# Side-chain replacements in a minibinder against an Lrp/AsnC family regulator

The target is a bacterial Lrp/AsnC family transcriptional regulator, possibly a single domain of it.

Target sequence: MVSALVLLKIARGKINEVGQQLAELKGVTEVYSVSGRYDLVAVIRVKDNESLADLVTGQMLHVDGILDSETLIAFRVFSEHDLASMFSIGLE

Starting binder sequence: SNEEREMYREAFRYLAGLSPGERQIFIRAFQAELRGEDASAYRREVLQFLARQGGEAEHYQFFLAVLTLPPELLREFIRRLQ

Backbone model:
Amino acid sequence: MVSALVLLKIARGKINEVGQQLAELKGVTEVYSVSGRYDLVAVIRVKDNESLADLVTGQMLHVDGILDSETLIAFRVFSEHDLASMFSIGLE
Amino acid sequence: SNEEREMYREAFRYLAGLSPGERQIFIRAFQAELRGEDASAYRREVLQFLARQGGEAEHYQFFLAVLTLPPELLREFIRRLQ
């Protein structure tokens, strides 16, 4: 399972339309309207990185009205030693 | 890796530097994720907070990174914020 956030800048007047279209795509679990630097934030949950790429580049970014996007992907690699030590500096 | 550890330390510093009320916005979303509950309302509140704070992609990345920690590490992260 892969989780991602897509931050989107949308053409004026198209935020609601684009938001509804994105929410209908399989793998897009939520779409939030925000203000400021971006207009929408899409929450994505898909089975693997290939599915993520297909959804974002093959479907999502072809929706008319998207001016710009940035995709943030969850870190994939956790070592128990690495993560445990982030809380225990100087105690190891 | 060292880069991953530093990312989580920066995320912790950011969240710990928030006011207690602001931290609770994040903590509620993290706790709902641990319990396997529908966290959509809590995630909305976090994302809207981040947008009000300037919408820095780095801060969205911190939220995503912590939210996707393995359950035992997410539980420990929450404990240390409180």

All structures and effects on binding here are computed predictions, not measurements.

## Q61I

Once Q61I is introduced, the predicted interaction with the target weakens sharply. In the starting binder, our first parent, Q61 on helix 4 rests against target L72 and hydrogen-bonds to the backbone of target I73. An isoleucine side chain cannot make that bond, which may be why the mutant cannot be placed on the target with confidence. Q61 stays.

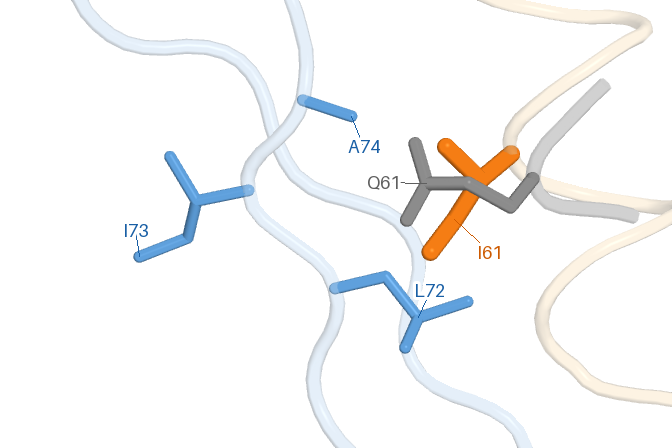
Q61I beside target L72, I73 and A74, with the old side chain in gray, the new one in orange and target residues in blue. Throughout, dashed lines are the polar contacts of just the one model drawn; the text goes by what most predictions agree on, which may be fewer bonds.

## Y60M

Carrying Y60M, the modelled complex appears less stable than the parent. The tyrosine on binder helix 4 lies against target L7, whereas methionine meets target L72 instead. New contacts elsewhere, including binder F12 with target L91, do not compensate. A flexible chain probably fills this hydrophobic patch less well than a ring, and the parent is kept.

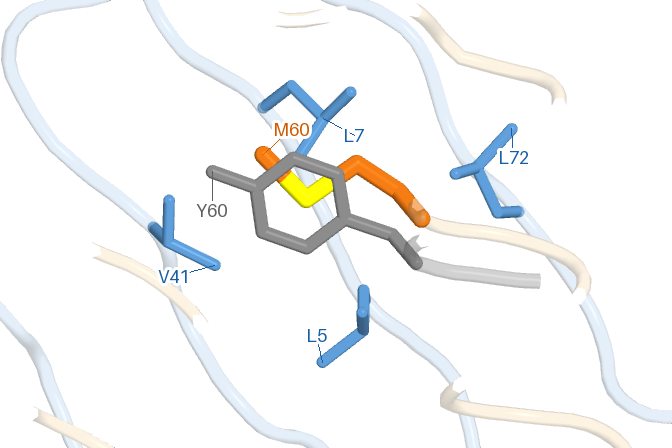
Y60M among target L5, L7, V41 and L72.

## R44A

If you make R44A, predicted binding stays about the same. R44 on binder helix 3 leans on target Y32, and alanine still touches that ring. The charge and long reach of arginine therefore seem to add little here. The replacement is not carried forward.

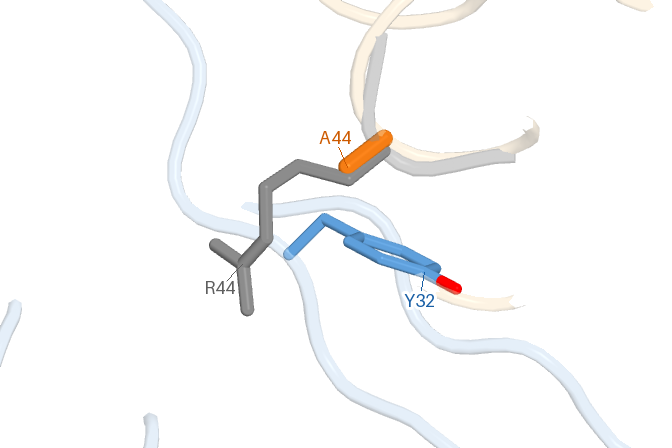
R44A next to target Y32.

## Y60W

With Y60W introduced, the computed interaction weakens. Tryptophan keeps the contact with target L7 and also reaches Y38, V41 and L72. However, binder E56 loses its salt bridge to target R37, and binder L64 loses touch with target I73. The larger ring may be accommodated at its neighbours' expense, so touching more residues need not mean a better fit. The parent stands.

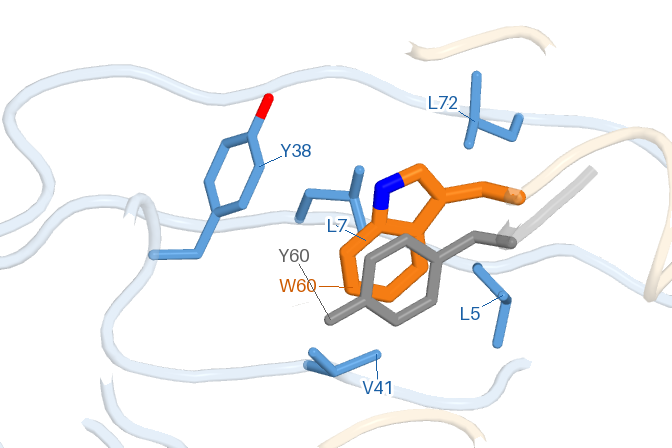
Y60W with target L5, L7, Y38, V41 and L72.

## M7I

The modelled complex carrying M7I appears about as stable as the parent. Methionine and isoleucine on binder helix 1 both sit against target F75, suggesting that either hydrophobic shape will serve. An added contact between binder Y60 and target V41 brings no clear benefit, and M7 is retained.

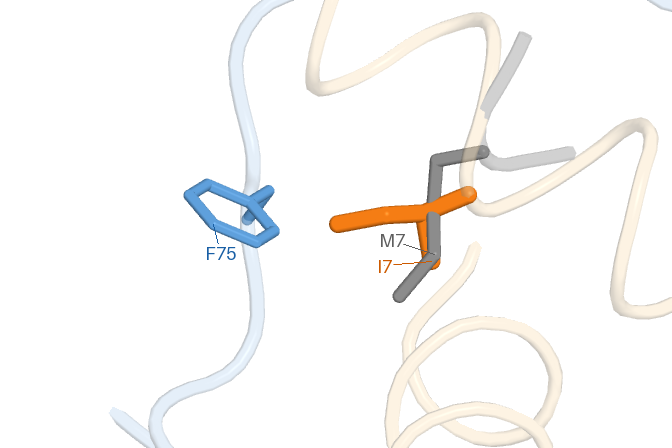
M7I beside target F75.

## R80K

If you replace R80 with lysine, binding is expected to stay put. The arginine on binder helix 5 touches target F87 and hydrogen-bonds to its backbone. Lysine contacts target L91 instead, as does binder F77, while binder L73 picks up target F87. These new contacts may offset the lost ones. The parent is unchanged.

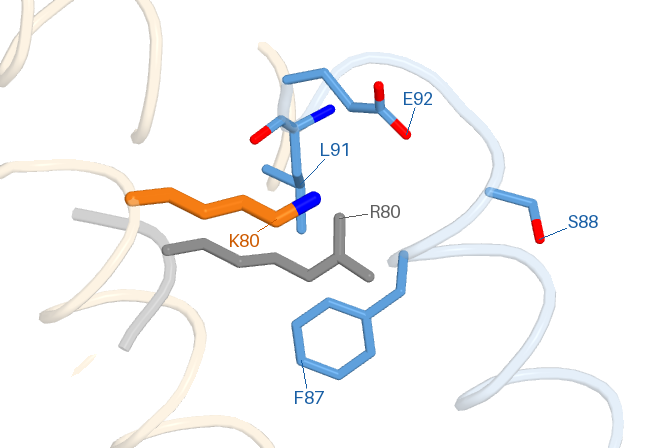
R80K near target F87, S88, L91 and E92.

## A57N

Once A57N is in place, the predicted interaction becomes far weaker. A57 on binder helix 4 only grazes target L7, Y38, E70 and L72. The mutant has no reliable bound arrangement from which to read contacts, but a larger, polar amide plausibly fits poorly in this partly hydrophobic space. It is set aside.

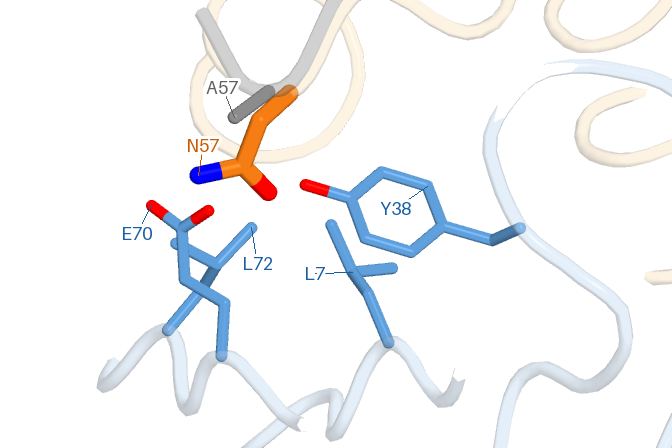
A57N laid onto the parent's pose, with target L7, Y38, E70 and L72.

## Y60V

Carrying Y60V, the complex is predicted to be much less stable than the parent. Where tyrosine reaches target L7, valine leaves the binder's placement uncertain. It is probably too short to cover the patch, and its branching next to the backbone is also unfavorable in a helix. The replacement is dropped.

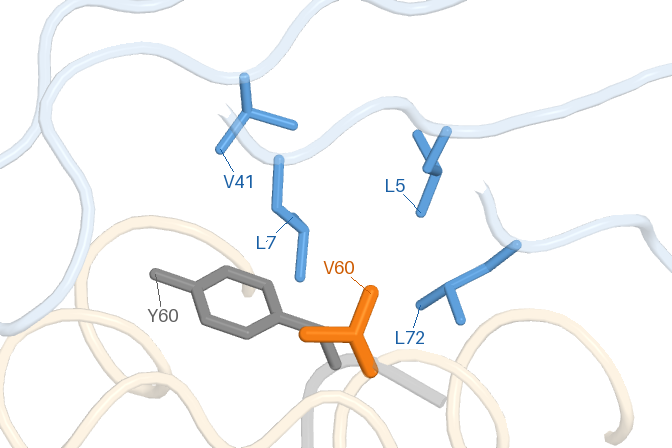
Y60V with target L5, L7, V41 and L72.

## L64S

If you make L64S, predicted binding falls steeply. L64 on binder helix 4 nestles among target A4, L5, L72, I73 and A74, and with serine no trustworthy complex emerges. A small hydroxyl side chain would likely leave this nonpolar hollow unfilled, which points to leucine as an anchor. L64 stays.

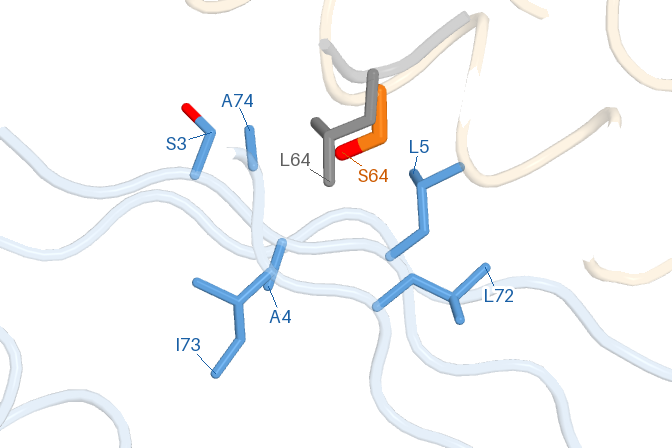
L64S among target S3, A4, L5, L72, I73 and A74.

## F77P

Introducing F77P weakens the modelled interaction. Both residues contact target F87 from binder helix 5, but proline offers less surface and lacks the backbone NH that a helix uses for hydrogen bonding. Either could explain the decline. Distant contacts shift too, including loss of the salt bridge from binder E56 to target R37. The parent keeps F77.

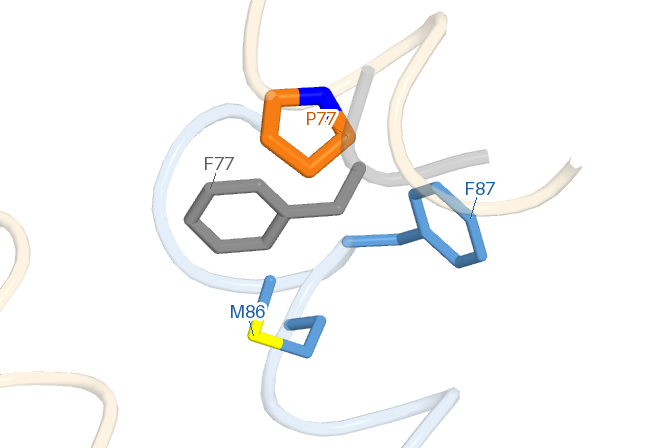
F77P beside target M86 and F87.

## Y60F

Carrying Y60F, the modelled complex appears more stable than the parent. Phenylalanine preserves the contact with target L7 and adds target Y38. On binder helix 3, R43 gains a hydrogen bond to target Y32 and Q48 gains one to the backbone of target S35, while S40 trades its bond to Y32 for simple contact.

Taken with methionine, tryptophan and valine, this suggests that the patch prefers a single aromatic ring with no polar hydroxyl. The Y60F mutant becomes the parent.

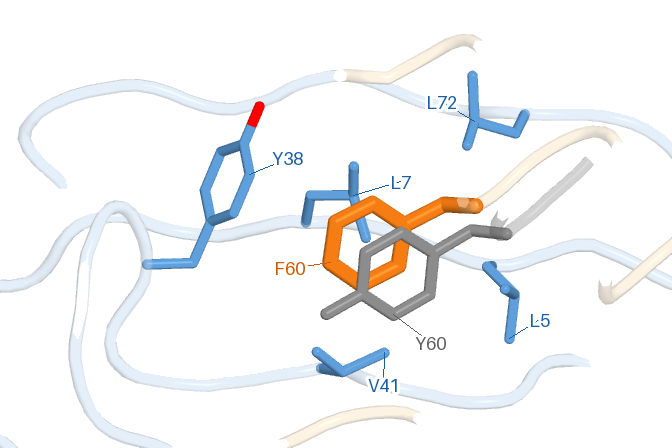
Y60F among target L5, L7, Y38, V41 and L72.

## R5Y

If you add R5Y to this parent, predicted binding hardly moves. R5 on binder helix 1 touches target M86. Tyrosine keeps that contact, extends to target S85 and I89, and hydrogen-bonds to target D82. The contacts do not explain why this richer set brings no gain. R5 is retained.

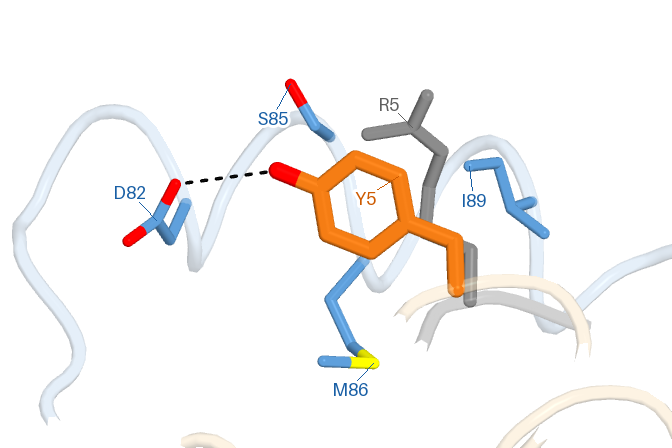
R5Y with target D82, S85, M86 and I89.

## A57P

Once A57P is introduced, the predicted interaction strengthens. Alanine only brushes target L7, E70 and L72, whereas proline settles against E70, and the backbone of binder S40 regains its hydrogen bond to target Y32.

Position 57 begins binder helix 4, where proline is generally well tolerated and can stiffen the backbone. Its compact, nonpolar ring may also suit a space that asparagine does not. A57P joins Y60F in the parent.

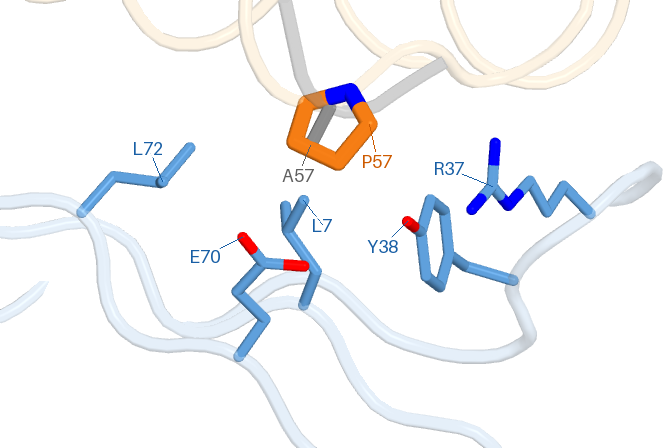
A57P near target L7, R37, Y38, E70 and L72.

## L47I

With L47I, the computed complex appears more stable than the parent. Both isomers contact target Y32 and V41 from binder helix 3, so the visible differences lie nearby. Binder F60 gains target L5 and L72, binder Q48 shifts its hydrogen bonding from target S35 to the backbone of S33, and binder A51 loses a backbone bond to target R37. The altered branching may seat the helices better on the target's strands. L47I is carried forward.

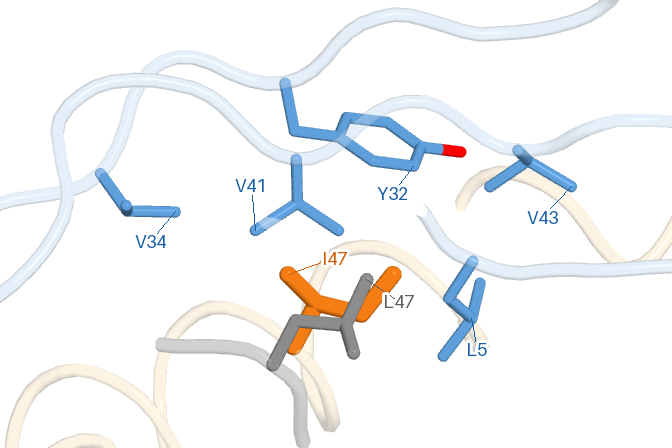
L47I among target L5, Y32, V34, V41 and V43.

## F63M

If you make F63M, predicted binding goes down. F63 on binder helix 4 scarcely reaches target L5, and methionine engages it more fully. Yet binder F60 loses target L72, and binder L64 and L67 both lose target V2. The phenylalanine may help position its neighbours despite making little contact itself. It stays in the parent.

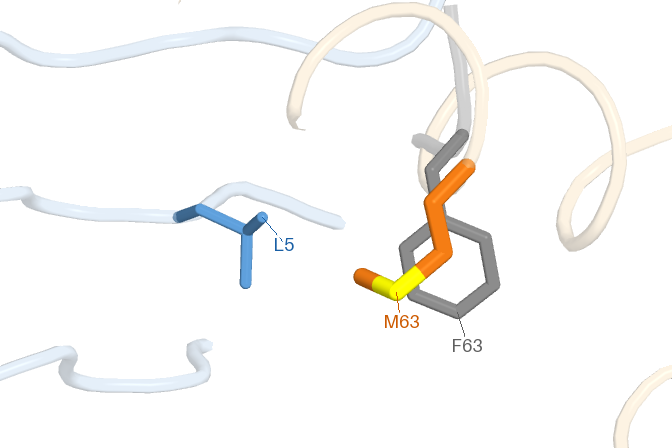
F63M next to target L5.

## Q61L

Once Q61L is made, the modelled interaction weakens greatly. The hydrogen bond to the backbone of target I73 disappears, and leucine only skims target L72 and I73. Binder M7 also parts from target F75, and binder F60 from target L72. With both leucine and isoleucine faring so poorly, the glutamine's hydrogen bond is the likely requirement. Q61 is kept.

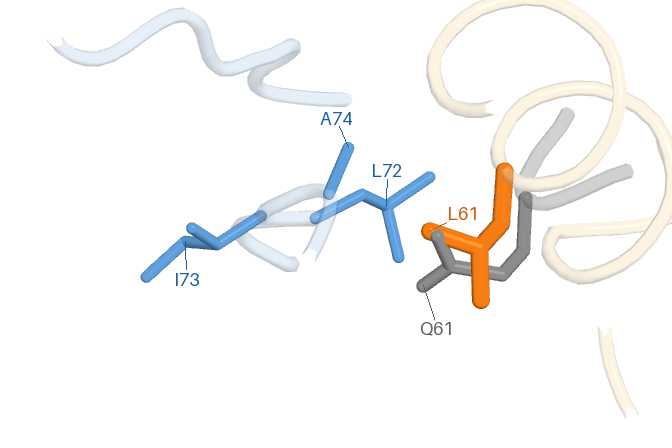
Q61L beside target L72, I73 and A74.

## L67W

Carrying L67W, the complex is predicted to be about as stable as the parent. Leucine on binder helix 4 touches target V2, while tryptophan reaches target V43 and R45. Other contacts lapse, including binder F60 with target L72 and binder P70 with target F78, so gains and losses seem to cancel. The parent keeps L67.

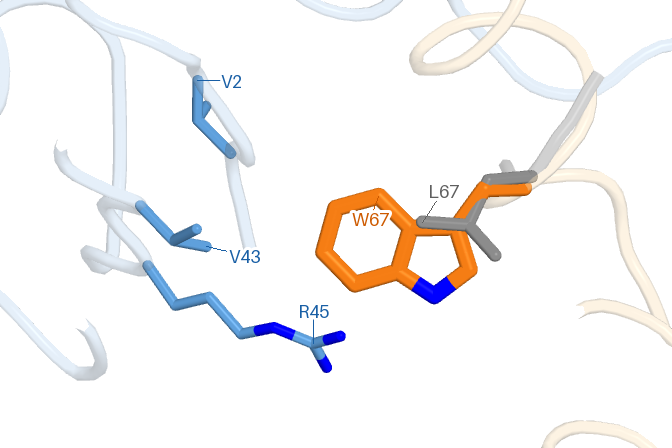
L67W with target V2, V43 and R45.

## The resulting binder

The best design overall combines L47I, A57P and Y60F. It has a confidently modelled interface and is predicted to bind far better than the starting binder.

Final sequence: SNEEREMYREAFRYLAGLSPGERQIFIRAFQAELRGEDASAYRREVIQFLARQGGEPEHFQFFLAVLTLPPELLREFIRRLQ

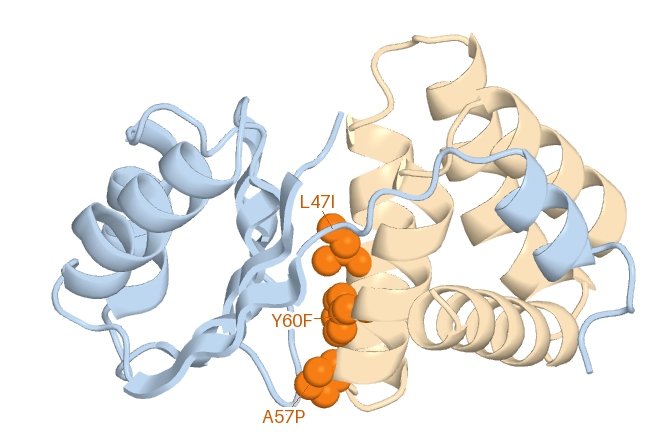
The whole final complex, with the target in pale blue, the binder in pale orange and the L47I, A57P and Y60F side chains as orange spheres.

## What this target wants from a binder

The predictions favor an interface built around binder helix 4 lying on the target's largely hydrophobic strands. That helix does best with proline at its start at 57, phenylalanine at 60 against target L5, L7 and L72, glutamine at 61 bonding to the backbone of target I73, and leucine at 64 filling the neighbouring hollow. Phenylalanine is preferred to methionine at 63.

On binder helix 3, isoleucine is favored over leucine at 47, against target Y32 and V41. The final model also holds salt bridges from binder R43 to target E30 and from binder E56 to target R37, though neither is tested directly. Binder positions 5, 7, 44, 67 and 80 each tolerate the one alternative tried, without gain.

The predictions argue most strongly against aliphatic replacements at binder position 61, asparagine at 57, valine at 60 and serine at 64. They also disfavor a flexible or oversized side chain at 60, and proline within helix 5 at 77. Across these mutants, a well-matched shape and a preserved bond to the backbone of target I73 appear to matter more than simply adding contacts.